# A minibinder against the strand and helix face of ribosome-binding factor A

The binder covered a surface of ribosome-binding factor A, from an unclassified Lentisphaerota bacterium, made up of exposed strands, their adjoining loops and a charged helix. The starting design had 65 residues and met this surface with its first and third helices. All structures and binding outcomes here were computed, and none was measured.

Target: MPAPDRMVRVNEILKREIADLLEKEKLMDGEYLVSVTGVSTSPNLRNAFVGISVLGGNEQIERDILRSLYKRRKELQRIIAHDLKLKYTPVLHFKTDRNIEAGDKVLQILKGLENDETHDS

Starting binder: SFYAFLQELARLLKATPGYLSLSVPEIIVIQREAERRVGFTLSDDEIEEHARRVHRFLRRKKARQ

Here is the predicted structure of the unmutated complex.
């Protein structure tokens, strides 16, 4: 039975460690700053969902960064598991916050329609 | 969102003359302005940690010139 405070701490530790790792690995020769926006880890610690964003990035840059992360995913997972002495090597699922932001805008528009007959931006 | 914060931060940095030479305290000030503009808040620890990552990035970018 997972405790909420434990998962918050696990997520914070992973966020910091993954951010350090991504900076150290110098993805795309360090041309872009990749920030870890959040980590959500499954209670059994076998899966971690990692949000990333690129400082001043666009969709193409984000896609290229994700491709680079996928090419090195097993290496990154082993480093994280080793550094944190994890019982299981977690699977890292990288995603960008761009898709989340678009979804939030749609929800905001729908809520505006509920309050008024017309929506706003 | 953190995404909106980063986009605004990039915009503010590009508008700052000599941004490649900013100190960590100066980057923190610019990050706080980006937070205010987009309505997003990081903790003091998160702002300092991120500012140090930005600082290292800017110094590397300057060294490539």
């Amino acid at each position: 039975m997972p405790a909420p405070d434990r998962m918050v701490r696990v997520n914070e530790i992973l966020k910091r460690e993954i951010a350090d790792l991504l900076e150290k690995e110098k993805l795309m020769d360090g041309e872009y700053l990749v920030s870890v926006t959040g980590v959500s880890t499954s209670p059994n610690l076998r899966n971690a969902f990692v949000g990333i964003s690129v400082l001043g990035g666009n969709e193409q840059i984000e896609r290229d960064i994700l491709r680079s992360l996928y090419k090195r995913r097993k290496e990154l997972q082993r480093i994280i598991a080793h550094d944190l002495k994890l019982k299981y090597t977690p699977v890292l699922h990288f995603k960008t916050d761009r898709n989340i932001e678009a979804g939030d805008k749609v929800l905001q528009i729908l809520k505006g329609l509920e309050n008024d007959e017309t929506h706003d931006s | 969102s953190f995404y909106a914060f980063l986009q605004e931060l990039a915009r503010l940095l590009k508008a700052t003359p000599g941004y490649l030479s900013l100190s960590v305290p100066e980057i923190i000030v610019i990050q706080r302005e980006a937070e205010r503009r987009v309505g997003f808040t990081l903790s003091d620890d998160e702002i300092e940690e991120h500012a140090r990552r930005v600082h290292r990035f800017l110094r590397r970018k300057k060294a490539r010139q």

Each mutant carried substitutions in the binder and was compared with the incumbent, the best design up to that point.

## The two contact helices

With F2Y/E49V/F57K, binding was predicted to be far poorer. In the incumbent, F2 rested on target S35 and T37, E49 formed a salt bridge with target R16, and F57 lay across target E31, Y32, L33 and L55. The mutant could not be placed reliably. Replacing a ring with a charge on that partly hydrophobic patch may have been costly, but the substitutions were not separated.

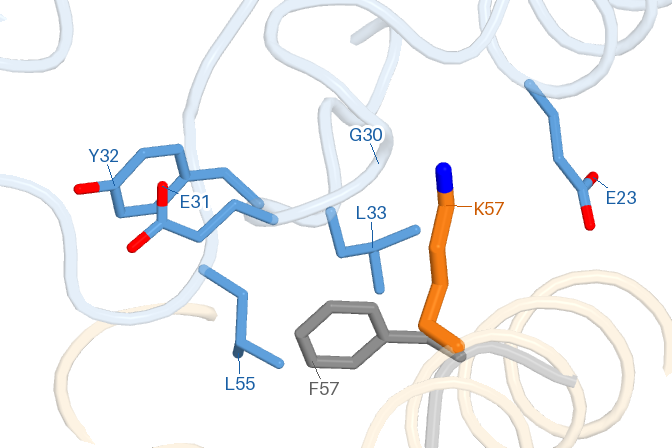
F57K laid onto the earlier pose near target E31, Y32, L33 and L55, with the old side chain gray, the new one orange and target residues blue. Here and below, any dashes link polar atoms that lie close in one sampled model; the text counts only contacts that most of the models share.

S1H/Q7N/R56K was a predicted loss for binding. Binder S1 had hydrogen-bonded to target E101, Q7 to the backbone of target G57, and R56 had paired with target E23. Asparagine and lysine keep the general chemistry of the residues they replaced but have less reach. This could have mattered, although the mutant's position was too uncertain to tell.

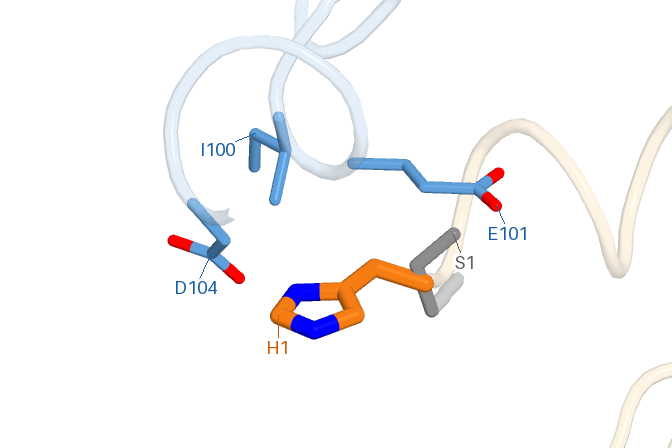
S1H beside target I100, E101 and D104.

Mutant F2Y/L6P/Q7R was classed as strongly affinity-lowering in the prediction. It altered helix 1 where L6 had leaned against target S53, and no dependable complex emerged. Proline lacks the backbone NH that a helix uses, so it may have distorted this segment.

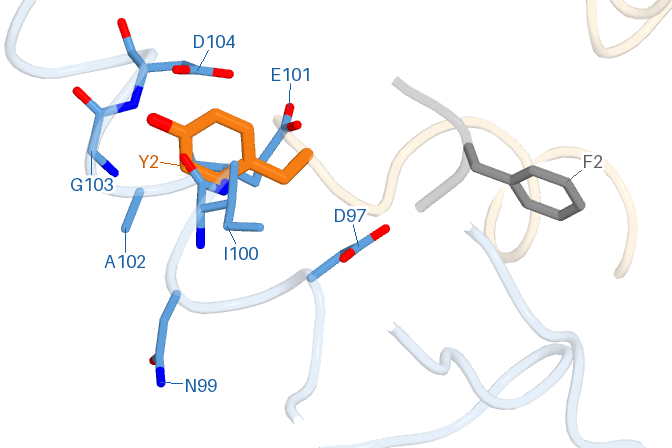
F2Y laid onto the earlier pose, with target D97 and N99 through D104.

## The strand face and charged helix

H50Y was tried, and modelled binding held steady. Binder H50 had hydrogen-bonded to target S35. Tyrosine kept that bond and added ring contact with target L33 and S35, so the site appeared to accept a larger polar aromatic without clear benefit. The starting design remained the incumbent.

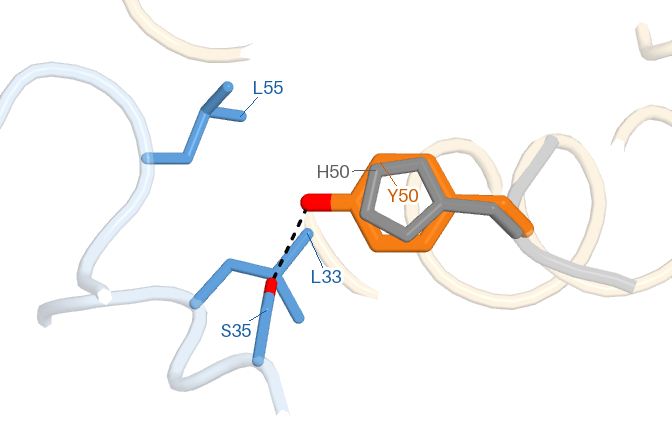
H50Y with target L33, S35 and L55.

The predicted grip of L6Y/R53Y/R56K loosened sharply. Binder R53 had lain against target A19 and formed salt bridges with target D20 and E23, while binder R56 also engaged E23. Tyrosine cannot supply that positive charge, and it also added bulk at position 6. Either change might explain the result, but the new contacts were unresolved.

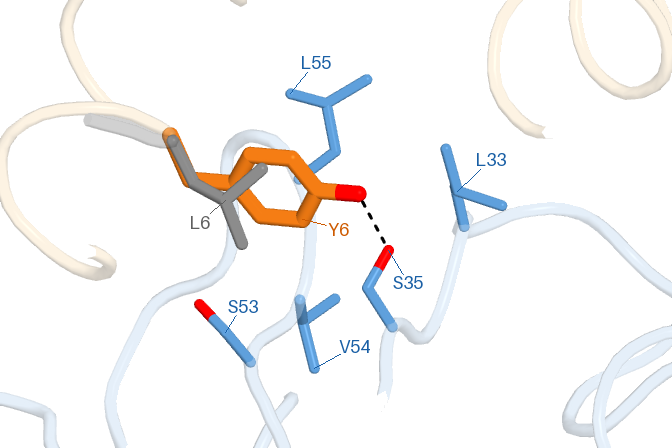
L6Y with target L33, S35, S53, V54 and L55.

After H50M/V54A/R56K, the modelled interface was much less stable. Methionine is a poor replacement for the histidine that bonded to target S35, and alanine offers less surface than the valine that covered target L33. Without a trustworthy placement, neither could be distinguished from the effect of R56K.

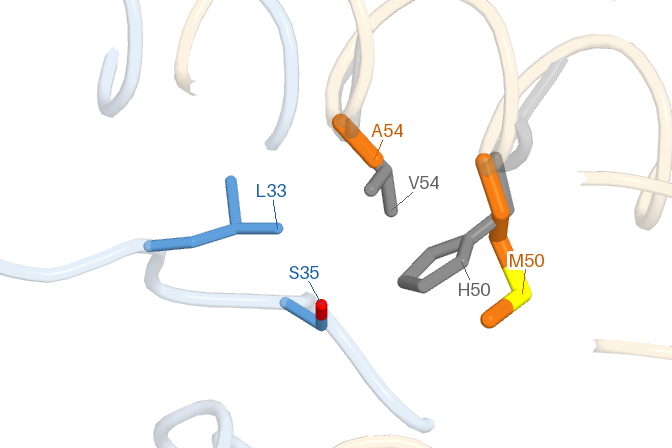
V54A and H50M laid onto the earlier pose near target L33 and S35.

With F2Y/Q7M, binding was expected to be poorer. The mutant added a hydroxyl to the ring beside target S35 and T37 and removed the amide that bonded to the backbone of target G57. Its binding mode was uncertain, leaving the share of each change unknown.

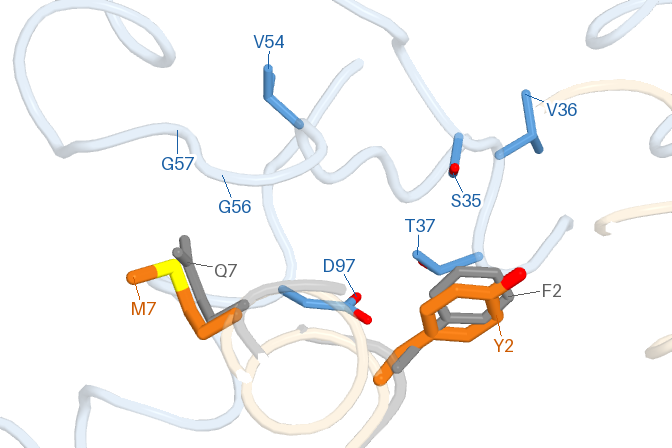
F2Y and Q7M with target S35, T37, G56, G57 and D97.

## The loop edge

K61L was a predicted gain for binding and became the incumbent. Binder K61 had made no steady target contact, and leucine only grazed target E31. Its neighbor R60 gained a hydrogen bond to the backbone of target G30 and lost its contact with target K26. The benefit may therefore have been indirect, arising from how the end of helix 3 settled against this loop.

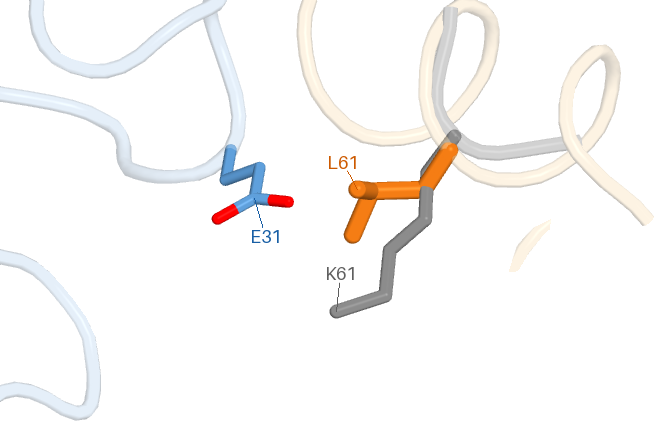
K61L beside target E31.

## Helix 1 against the strands

Mutant F2Y/Y3Q/L6N was scored as strongly affinity-lowering in the prediction. Binder Y3 had contacted target D97 and hydrogen-bonded to it through the backbone, while F2 and L6 covered the target strands. Making all three more polar may have removed too much packing surface, though no reliable arrangement was found.

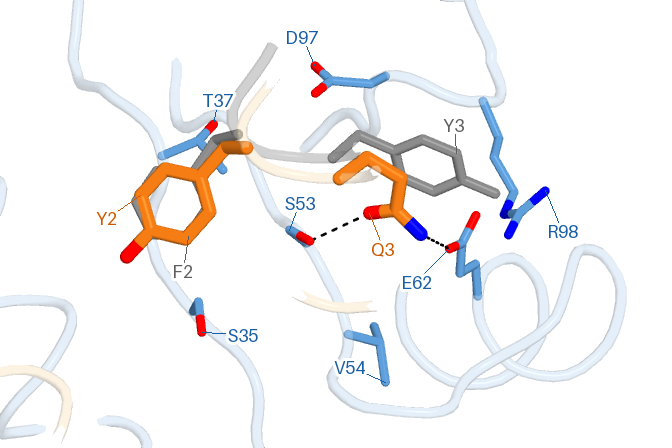
Y3Q and F2Y with target S35, T37, S53, E62, D97 and R98.

F2Y was tried alone, and modelled binding dropped steeply. Phenylalanine had rested on target S35 and T37, whereas the tyrosine mutant had no well-defined position. One hydroxyl was thus enough to upset the prediction in this background, for reasons the contacts did not reveal. F2Y may also have contributed to the earlier losses that included it.

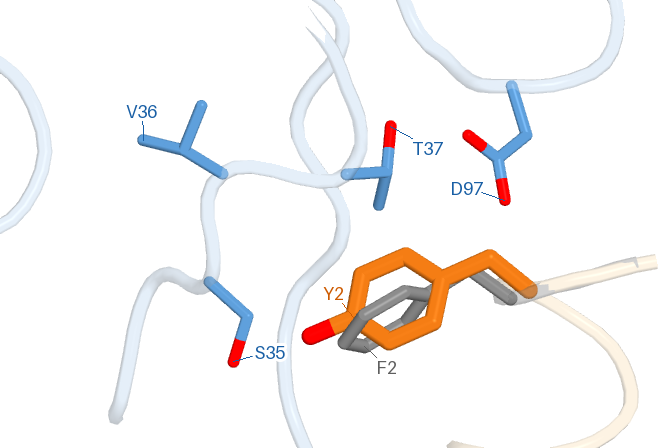
F2Y laid onto the earlier pose near target S35, V36, T37 and D97.

The predicted grip of L6N/A10G/H50Y tightened, and all three substitutions were carried forward. Where leucine had simply rested on target S53, N6 hydrogen-bonded to it, contacted target L55 and made a backbone-to-backbone bond with target G56. G10 only skimmed target L55 and G56, but binder L13 now reached L55. Y50 covered target L33 and kept the bond to target S35.

Binder F2 exchanged target T37 for S53, and the salt bridges from binder E46 and E49 disappeared. Smaller residues at positions 6 and 10 plausibly let helix 1 sit closer to the target backbone. H50Y had been neutral earlier, but no member of this combination was isolated here.

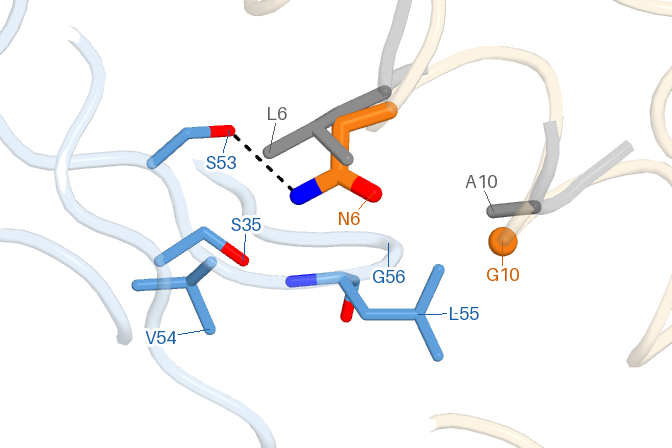
L6N and A10G with target S35, S53, V54, L55 and G56.

After F2Y/E35L/A51G, the modelled interface was more stable, and this mutant became the incumbent. Y2 kept the phenylalanine's contacts with target S35 and S53 and added T37. Binder N6 gained a bond to target S35 and contact with target V54, and binder E46 recovered its salt bridge with target K15. Binder Y3 and Q7 lost hydrogen bonds.

Binder positions 35 and 51 made no steady target contact before or after, so any effect was presumably through the binder's fold. The contrast with F2Y alone suggested that tolerance of tyrosine depended on the rest of the binder.

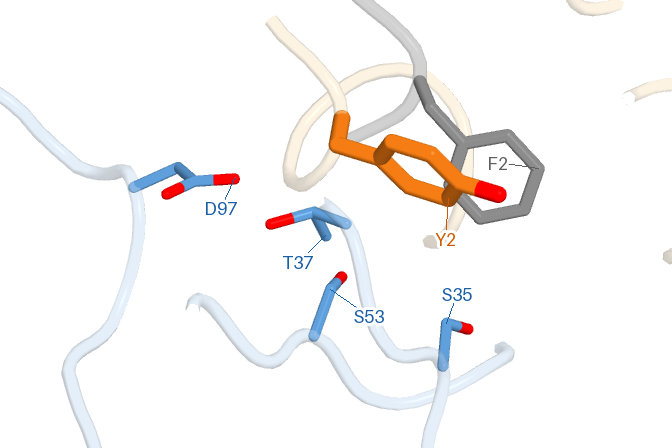
F2Y with target S35, T37, S53 and D97.

With N6L/R53Y/R64N, binding was predicted to be far poorer. The mutant gave up the amide bonded to target S35 and S53, the charge paired with target D20 and E23, and the long side chain that reached the backbone of target D29. These losses spanned the interface, and no credible complex was obtained to rank them.

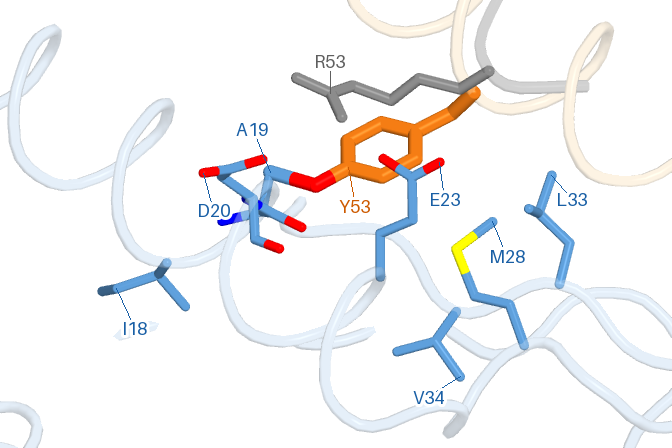
R53Y with target A19, D20, E23 and neighboring residues.

Y2W/L9W was a predicted gain for binding, and both tryptophans were retained. W2 left target S35, stayed against T37 and S53, and formed backbone hydrogen bonds with target S53 and D97. W9 covered target L55, as leucine had. Binder N6 and Y50 lost their bonds to target S35, and Y50 left target L33 while bonding to target K15 and the backbone of V36. The larger rings may have filled the surface better, but their individual contributions were not established.

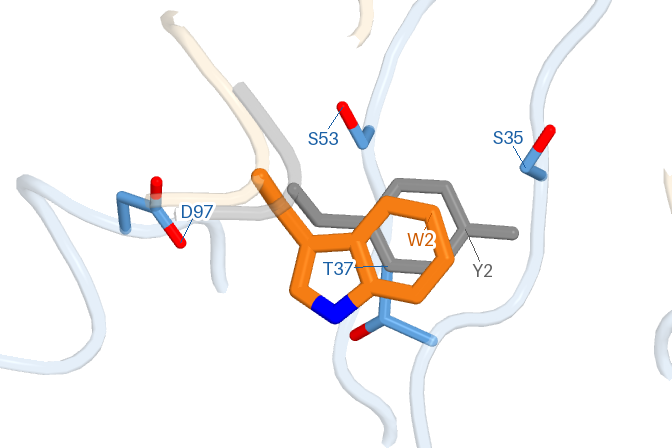
Y2W with target S35, T37, S53 and D97.

Mutant N6Q was rated as strongly affinity-lowering in the prediction. Glutamine still bonded to target S53 and touched target L55, but the backbone bond with target G56 and the contact with target V54 were gone. Binder W2 also lost its packing against target S53, and binder Y3 left target N58 and E62. The extra methylene probably displaced helix 1, suggesting that length mattered here even with the amide preserved.

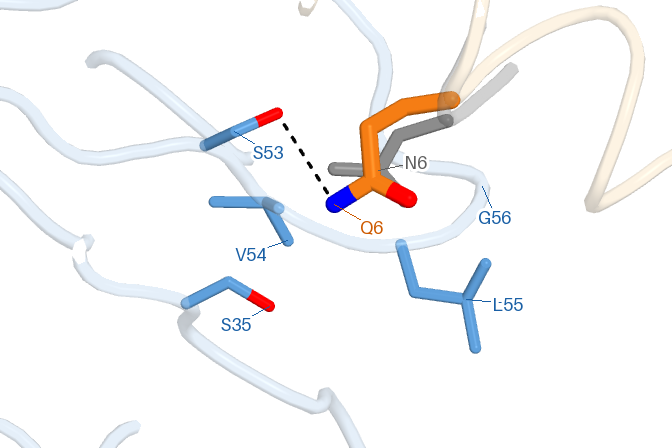
N6Q with target S35, S53, V54, L55 and G56.

Y3N/W9V/R53W was tried, and modelled binding fell steeply. Binder Y3 had lain against target N58, E62 and R98, W9 against target L55, and R53 against the acidic part of the target helix. The mutant replaced both rings with small side chains and removed the charge, all plausible costs. Its contacts could not be determined reliably.

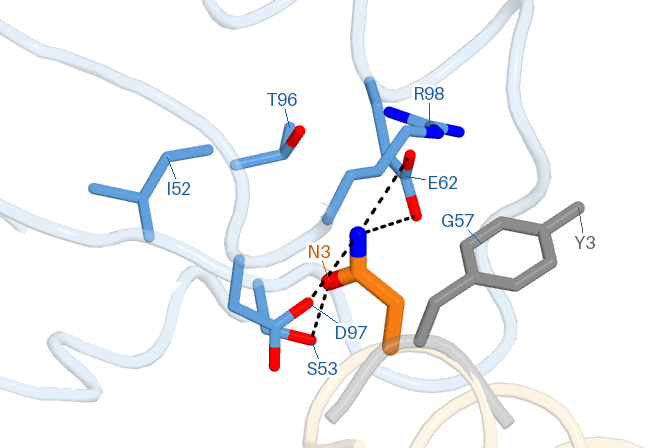
Y3N with target S53, G57, E62, D97 and R98.

The predicted grip of W2F/W9L loosened sharply. F2 touched target S35, T37 and S53 but lacked the backbone bonds seen with W2, while L9 still met target L55. Binder Y3 and Q7 regained hydrogen bonds, but N6 lost contact with target V54 and E46 lost its salt bridge to target K15. The result supported keeping the tryptophans as a pair, without showing which mattered more.

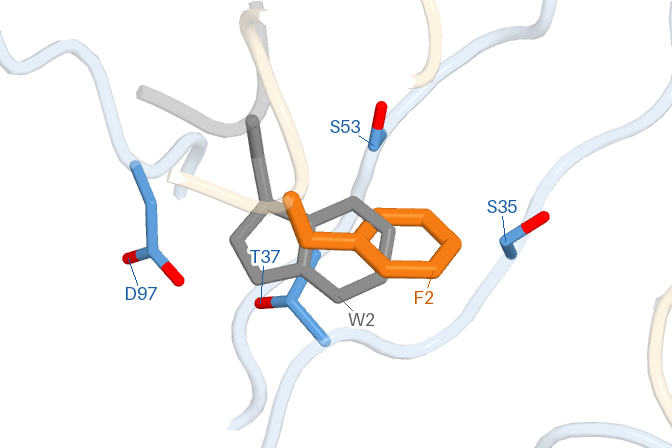
W2F with target S35, T37, S53 and D97.

## The complete interface

The best design was the Y2W/L9W mutant, which differed from the start by F2W/L6N/L9W/A10G/E35L/H50Y/A51G/K61L. It was predicted to bind far better than the starting design, with a confidently modelled interface.

Final binder: SWYAFNQEWGRLLKATPGYLSLSVPEIIVIQREALRRVGFTLSDDEIEEYGRRVHRFLRRLKARQ

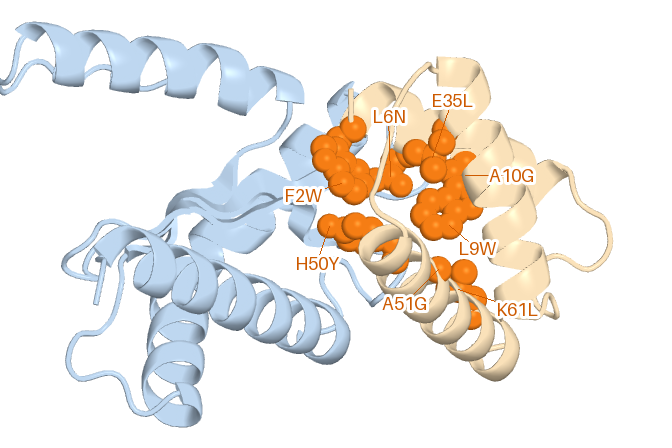
The final complex, with the target pale blue, the binder pale orange and side chains that differ from the start shown as orange spheres.

On helix 1, the predictions favored large aromatics around a short polar residue. Binder W2 covered target T37 and S53, Y3 lay against target N58, E62 and R98, and W9 and L13 covered target L55. Between them, N6, introduced together with G10, bonded to target S53 and the backbone of G56. Position 6 had the clearest requirement, since even glutamine was predicted to be much worse.

On helix 3, the favored designs kept hydrophobic V54 and F57 over target L33 and L55, with a hydrogen-bonding aromatic at position 50 near target S35. Binder R53 and R56 matched target D20 and E23, and binder E46 paired with target K15. At the loop edge, binder R64 bonded to the backbone of target D29 and G30, and leucine was preferred to lysine at binder position 61.

The predictions argued against lengthening binder residue 6, shrinking both tryptophans, or assuming that tyrosine at position 2 transfers between backgrounds. Proline in helix 1, aromatics at position 53 and lysine at 56 or 57 also appeared only in poorer mutants, although always alongside other substitutions.